# Fitting a minibinder to a universal stress protein

How can a helical binder cover greasy side chains while satisfying the polar groups between them? This site, on a universal stress protein from the Terrabacteria group, mixes aliphatic and aromatic surfaces with hydroxyls, charges and exposed backbone.

Target sequence: MYKNILIAIPIGERGNDIFEAGLKLAKQNNARITLCHILSLQYIAPTYVNASVYMPQSVLYVNDRAEMEKLLNNYKKKASDAGINHIETVITASSTPSLAITEVVAPGYSCDLIVCGCSEKKGLMKFLGSTAAEITKSAHCDVWVVKNKNE

Starting minibinder, 92 residues: DKLKKLLKKVAKEIIKYVSPKEAKEVLVDLKAIDIESDKGADKKIIKRLFKLLAKNIRELIKKLSKDGKISKEQREKLKELAKEVVKFVKEN

Predicted complex (target, then binder):
């Protein structure tokens, strides 16, 4: 059914549930895995305006790239131990993680399913505007949103 | 190289007409491409990052036009910049 499954790993402990769901499906389909994380970049407004300021010092990672690389490599090892050897890891940066997933990574690796988390935590942040909603809206392939176990 | 020159040109042209704060998404996408290029990212990823850049330039143009913040002449110059980005992707 699916041949290349994109598993979008967020920061934090939720990544394990998303990974395990995508891994199980990949095993059932004998599918390849594209394991990705999108580093969020933030623009910090400079005190003066010129081309050199905006490139090196005005944009900073929100997430630690090295930490996320270690995390994805651990998941890759986990998949290999479970018999999935066709797995690639992708870390890239974007101002818009949902579009990076739907317009850059999924099409770039010819993924036919996106497995992503619900960005929802307990509380009142249960409506729209979430990364998952944006992924579903803009994806060019099927999307599976993995819900929190605590809900 | 040609990629770095294009990134600098896009940034320079954009900030002629809008504050860096208003161009935030474009400037962040320029930095993302710079970073991924330096790390040796796959060409298919770089090409798609440029495609996303062009899309975000066009969205910026729409917002600025709707708000009346740029002239018709400025809008056309920014549209040509977006076309230049797309042309670079096709040629490289």
């Amino acid at each position: 059914m699916y041949k290349n499954i994109l598993i979008a790993i967020p920061i934090g402990e939720r990544g394990n549930d998303i990974f395990e769901a995508g891994l199980k499906l990949a095993k059932q389909n004998n599918a390849r895995i594209t394991l990705c994380h999108i580093l969020s970049l933030q623009y910090i407004a400079p005190t003066y305006v010129n081309a050199s300021v905006y490139m090196p010092q005005s944009v900073l990672y929100v997430n630690d790239r090295a930490e996320m690389e270690k995390l994805l490599n651990n998941y890759k090892k986990k998949a290999s131990d479970a018999g999935i050897n066709h797995i690639e890891t992708v870390i890239t940066a974007s101002s818009t993680p949902s579009l990076a997933i739907t317009e850059v990574v999924a099409p770039g690796y010819s993924c036919d399913l996106i497995v992503c988390g619900c960005s929802e935590k307990k509380g009142l942040m249960k409506f729209l505007g979430s990364t998952a909603a944006e992924i579903t809206k803009s994806a060019h392939c099927d999307v599976w949103v993995v819900k929190n176990k605590n809900e | 190289d040609k990629l770095k020159k294009l990134l600098k040109k896009v940034a320079k042209e954009i900030i002629k007409y809008v504050s860096p704060k208003e161009a935030k998404e474009v400037l962040v996408d320029l930095k993302a491409i710079d970073i991924e290029s330096d790390k040796g990212a796959d060409k298919k990823i770089i090409k798609r990052l440029f495609k996303l850049l062009a899309k975000n330039i066009r969205e910026l143009i729409k917002k600025l036009s709707k708000d009346g913040k740029i002239s018709k002449e400025q809008r056309e110059k920014l549209k040509e910049l977006a076309k230049e980005v797309v042309k670079f992707v096709k040629e490289n």

All structures and binding outcomes here are computed, not measured. Each mutant changes binder residues in the template, meaning the best design so far.

## 1. R48N

Problem: Is the R48N mutant predicted to bind worse than the template?

Solution: No, it is predicted to bind better, and becomes the template. In helix 3, Arg48 hydrogen-bonds to the backbone of target Glu103 and lies against Val104 and Pro107. Asn48 bonds to the Val104 backbone instead, still touching that residue, while binder Lys31 gains contact with target Pro56. A short amide may satisfy the backbone with less flexibility to surrender.

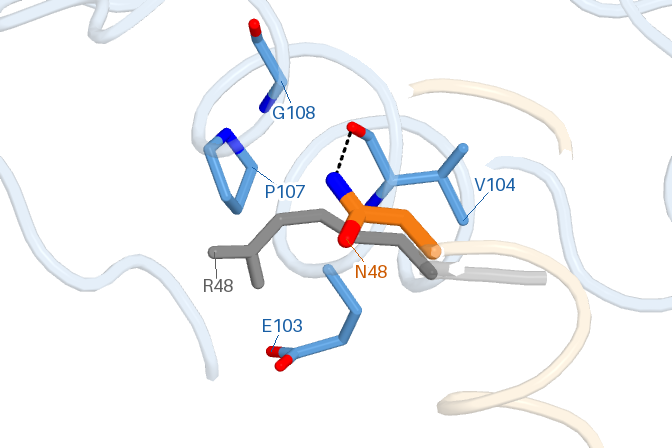
R48N by target Glu103, Val104 and Pro107, with the old side chain gray, the new one orange and target residues blue. In every panel, a dashed line is a polar contact in that particular model; the text goes by what most predictions agree on, which may be fewer bonds.

## 2. P20L, I45T, L49Y

Problem: Which better describes the P20L, I45T, L49Y mutant: a stronger predicted binder than the template, or a weaker one?

Solution: A far weaker one in the prediction, with no reliable bound arrangement. In the template, loop residue Pro20 touches target Tyr43. From helix 3, Ile45 covers target Val104, Val105 and Tyr109, and Leu49 also meets Val104. A small polar threonine and a bulky tyrosine may spoil this hydrophobic fit, though no change is isolated.

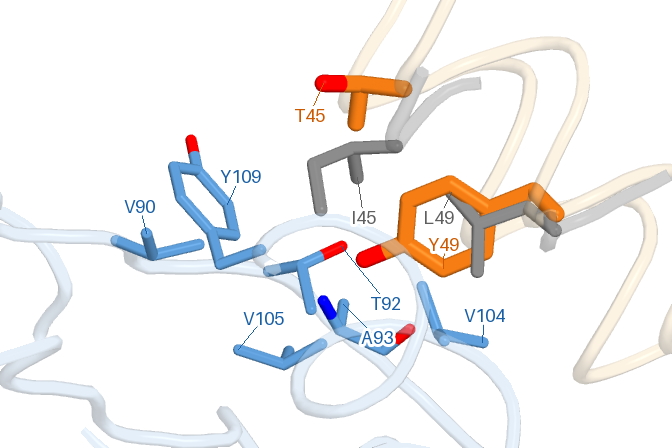
I45T and L49Y, laid onto the template's pose, near target Val104, Val105 and Tyr109.

## 3. K8Y, I45D, K55N

Problem: True or false: K8Y, I45D and K55N are expected to cost some binding.

Solution: True, much predicted binding is lost, and the mutant cannot be placed with confidence. Binder Lys8 (helix 1) and Lys55 (helix 3) have no consistent target partners. Suspicion therefore falls on Asp45, which would bring a charge to the greasy patch around target Val104.

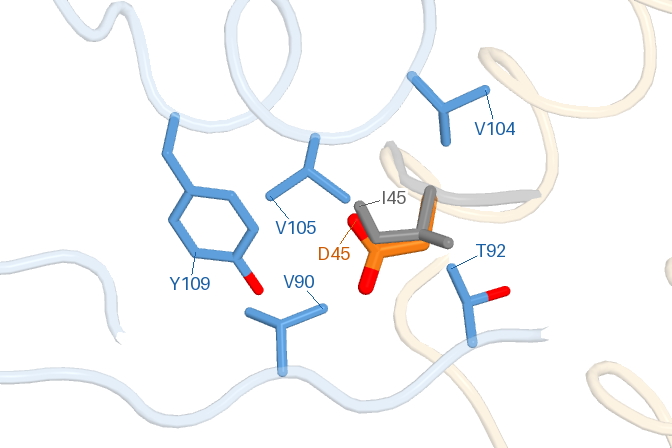
I45D, laid onto the template's pose, near target Val104, Val105 and Tyr109.

## 4. L30M, K44N

Problem: Suppose L30M and K44N are introduced. What happens to binding?

Solution: Predicted binding decreases. In helix 2, Met30 lacks the contact Leu30 makes with target Met55. In helix 3, Lys44 rests on target Gly108 and Tyr109, whereas Asn44, perhaps too short, only grazes Gly108. Binder Ile45 also loses target Val105. Either change could be responsible.

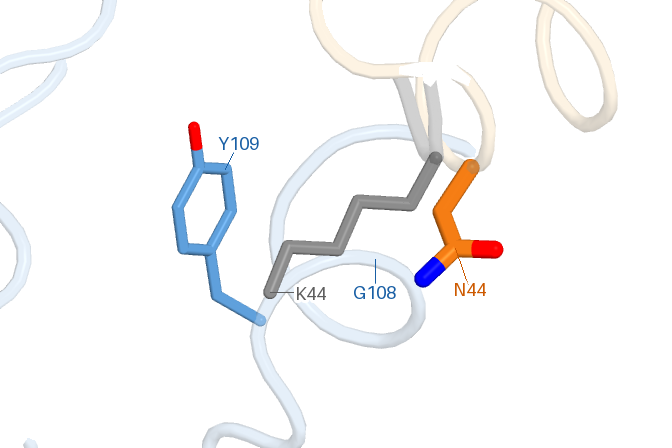
K44N beside target Gly108 and Tyr109.

## 5. A32M, L49A

Problem: Will A32M and L49A let the binder engage the target more strongly?

Solution: No, far less strongly by prediction, and no dependable complex emerges. Ala32 in helix 2 sits against target Ala93, where methionine may not fit. Alanine at binder position 49 removes most of the side chain that meets target Val104. Crowding, a cavity or both could explain the loss.

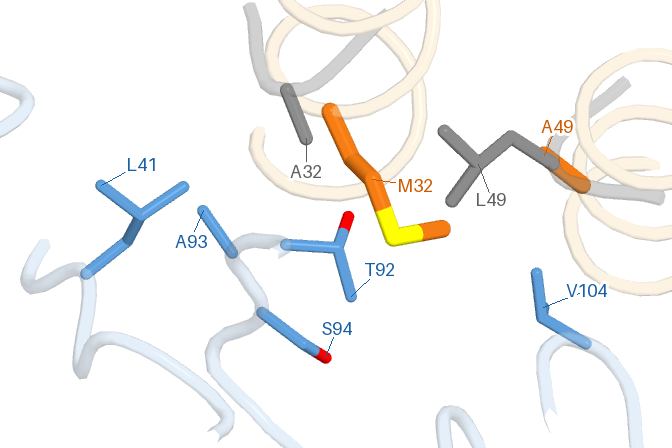
A32M and L49A near target Ala93 and Val104.

## 6. L27Y

Problem: Is the L27Y mutant predicted to bind worse than the template?

Solution: Yes, it is modelled as worse. Leu27 in helix 2 leans on target Tyr43, but Tyr27 finds no lasting partner. Binder Val28 trades target Tyr43 for Ser94, and Ile45 loses target Val105. The larger, rigid ring seems to disturb the surrounding fit.

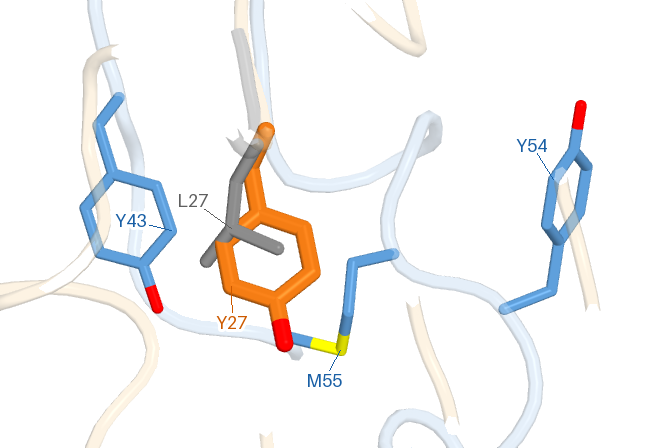
L27Y with target Tyr43, Tyr54 and Met55.

## 7. D34E, N48H

Problem: Is the D34E, N48H mutant better described as a stronger or a weaker binder than the template?

Solution: A much weaker predicted binder, whose placement is uncertain. Asp34 in helix 2 only brushes target Met55, while Asn48 bonds to the backbone of target Val104. Histidine's ring may be unable to reproduce that geometry, although D34E could contribute.

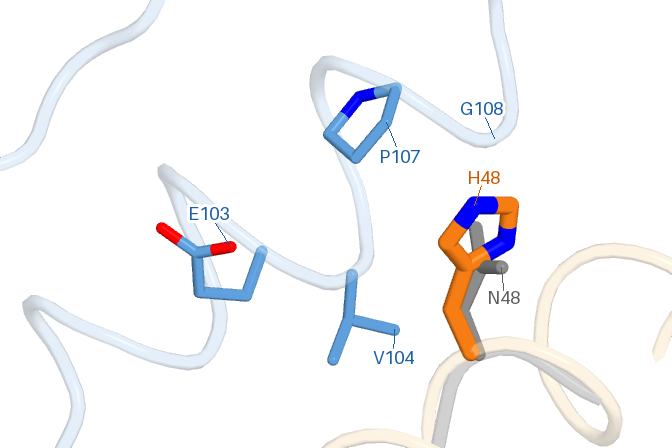
N48H by target Glu103, Val104 and Pro107.

## 8. K21Y, E25N

Problem: True or false: K21Y and E25N would cost the binder some of its binding.

Solution: False; it gains predicted binding, and both changes enter the template. Loop position 21 skims target Tyr43 as either residue. In helix 2, Glu25 hardly reaches target Ser95 and Thr96, but Asn25 settles against Ser95 and makes a backbone hydrogen bond to it. That closer approach plausibly explains the gain, despite binder Ile45 losing target Val105, but neither change is tested alone.

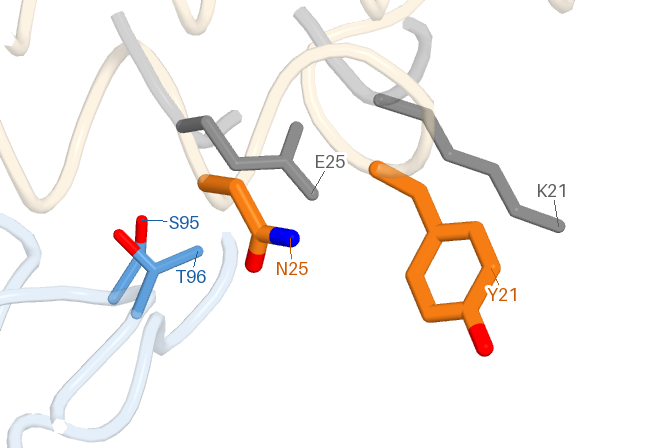
E25N and K21Y, with target Ser95 and Thr96.

## 9. D29Q, I45S

Problem: What happens to binding if D29Q and I45S are introduced?

Solution: Predicted binding falls sharply, leaving no trustworthy pose. Asp29 in helix 2 hydrogen-bonds to both the backbone and side chain of target Ser95, an arrangement the longer, neutral glutamine may not match. Serine at position 45 would also cover less of target Val104 and Tyr109. The two effects cannot be separated.

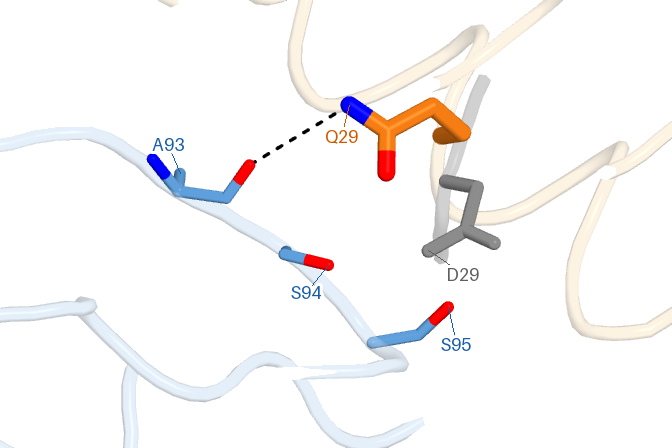
D29Q beside target Ala93, Ser94 and Ser95.

## 10. I35V

Problem: Will I35V let the binder engage the target more strongly?

Solution: No, about as strongly in the prediction, so the template keeps Ile35. Either residue at this helix 2 position contacts target Tyr61, suggesting that isoleucine's extra carbon is dispensable. Binder Leu30 picks up target Met55 without evident benefit.

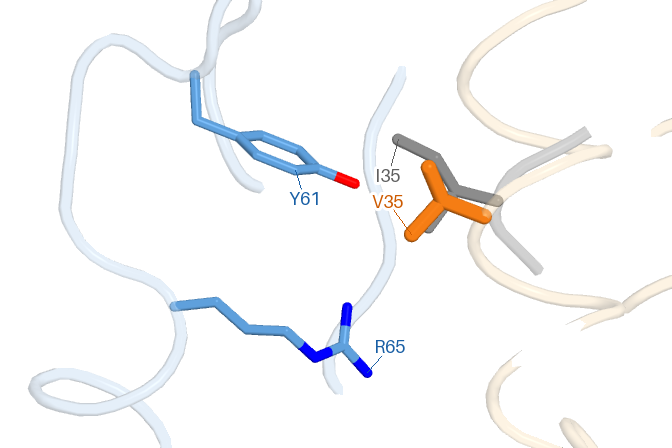
I35V next to target Tyr61 and Arg65.

## 11. L49M

Problem: Is the L49M mutant expected to bind worse than the template?

Solution: No, their computed binding is comparable, and the template is unchanged. Methionine lies against target Val104 as leucine does, so a flexible hydrophobic chain of similar size appears to serve equally well.

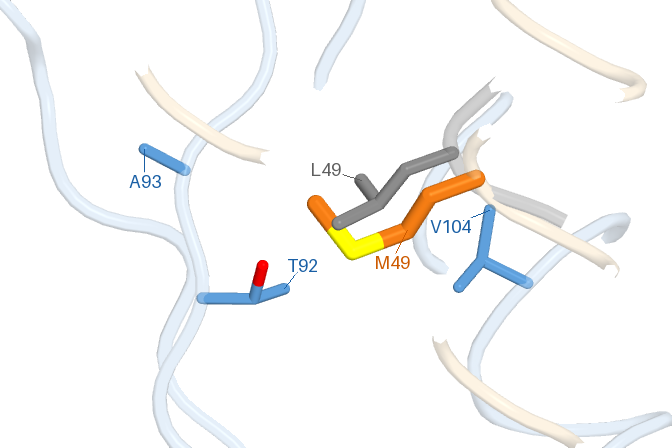
L49M near target Thr92, Ala93 and Val104.

## 12. K12R, L27Y

Problem: Which describes the K12R, L27Y mutant: a stronger binder than the template, or a weaker one?

Solution: A weaker predicted binder. Position 12 in helix 1 makes no consistent target contact as either residue. Tyr27 keeps contact with target Tyr43 this time, but binder Asn25 loses its backbone hydrogen bond to target Ser95. Both L27Y mutants thus lose contacts elsewhere, suggesting that the ring unsettles its neighbours.

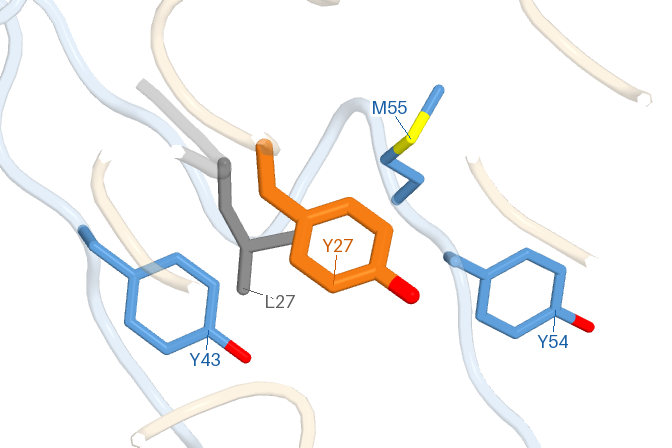
L27Y near target Tyr43, Tyr54 and Met55.

## 13. V28I, K39R, L49M

Problem: True or false: V28I, K39R and L49M together would cost some binding.

Solution: False; predicted binding improves, and all three carry forward. In helix 2, Ile28 keeps valine's contacts with target Leu41 and Ser95 and exchanges Val59 for Tyr43. Arg39, like lysine, lies against target Arg65 despite their shared positive charge. Met49 still meets target Val104. Since L49M alone is neutral, the gain probably involves the other changes, perhaps through fuller packing by Ile28.

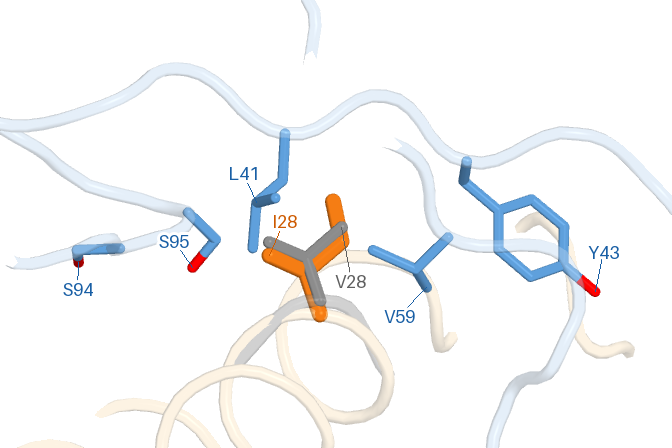
V28I among target Leu41, Tyr43, Val59 and Ser95.

## 14. L27K, I45N, N48W

Problem: Suppose L27K, I45N and N48W are introduced. How does binding respond?

Solution: Predicted binding drops steeply, with no convincing bound structure. Leu27 only skirts target Tyr43 and Val59 in this template, so the helix 3 changes are likelier causes. Asn45 would put a polar amide against target Val104 and Tyr109, and bulky Trp48 removes the amide that bonds to the Val104 backbone.

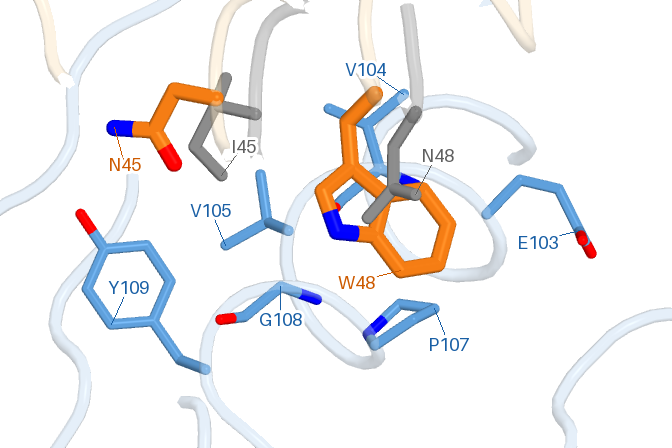
N48W and I45N, laid onto the template's pose, near target Val104, Pro107 and Tyr109.

## 15. L30V, I35V

Problem: Will L30V and I35V let the binder hold the target more strongly?

Solution: Yes, more strongly by prediction, and both are kept. Position 30 has no steady partner before or after, and Val35 retains target Tyr61. Between them in helix 2, Lys31 gains hydrogen bonds to the backbone of target Pro56 and Val59. I35V alone is neutral in an earlier template, which points to L30V or the pairing, but their own contacts do not explain the gain.

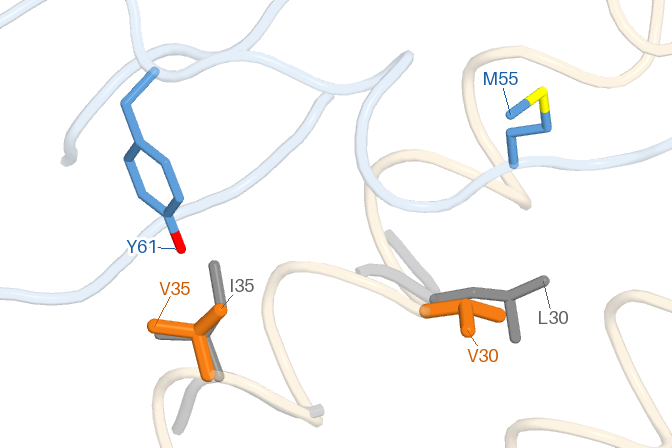
I35V and L30V with target Met55 and Tyr61.

## What the target wants

Mutant 15 is the best design overall, with a confidently modelled interface and far better predicted binding than the start. It carries K21Y, E25N, V28I, L30V, I35V, K39R, R48N and L49M.

Final sequence: DKLKKLLKKVAKEIIKYVSPYEAKNVLIDVKAIDVESDRGADKKIIKNMFKLLAKNIRELIKKLSKDGKISKEQREKLKELAKEVVKFVKEN

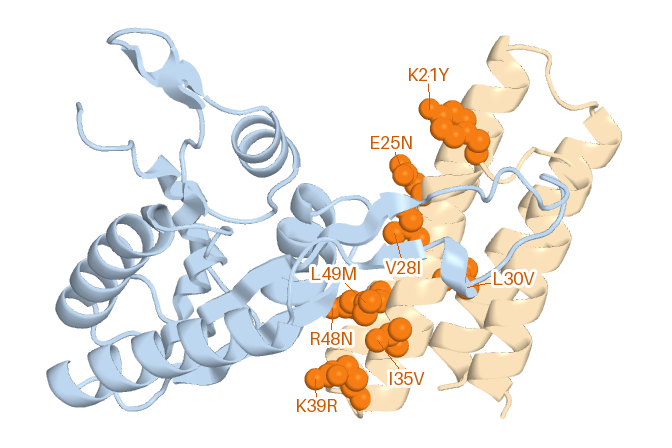
The final complex, with the target pale blue, the binder pale orange and side chains that differ from the start as orange spheres.

On binder helix 3, the predictions favor hydrophobic cover for target Val104: Ile45, leucine or methionine at 49, and the untested Leu52. Beside these, they favor a short amide at 48 to bond with the target backbone, and possibly the long Lys44 across target Gly108 and Tyr109.

On helix 2, the favored design offers polar Asn25 and Asp29 to target Ser95, branched Ile28 to Leu41, small Ala32 to Ala93 and aliphatic Val35 to Tyr61, while Lys31 donates hydrogen bonds to the target backbone. Binder Glu36 forms a salt bridge with target Arg65, and binder Ala11 and Ile15 meet target Tyr54, though no mutant changes these three.

The predictions disfavor tyrosine at 27. They also disfavor every mutant with a polar or charged residue at 45, a ring at 48, or alanine or tyrosine at 49, although those changes only appear alongside others.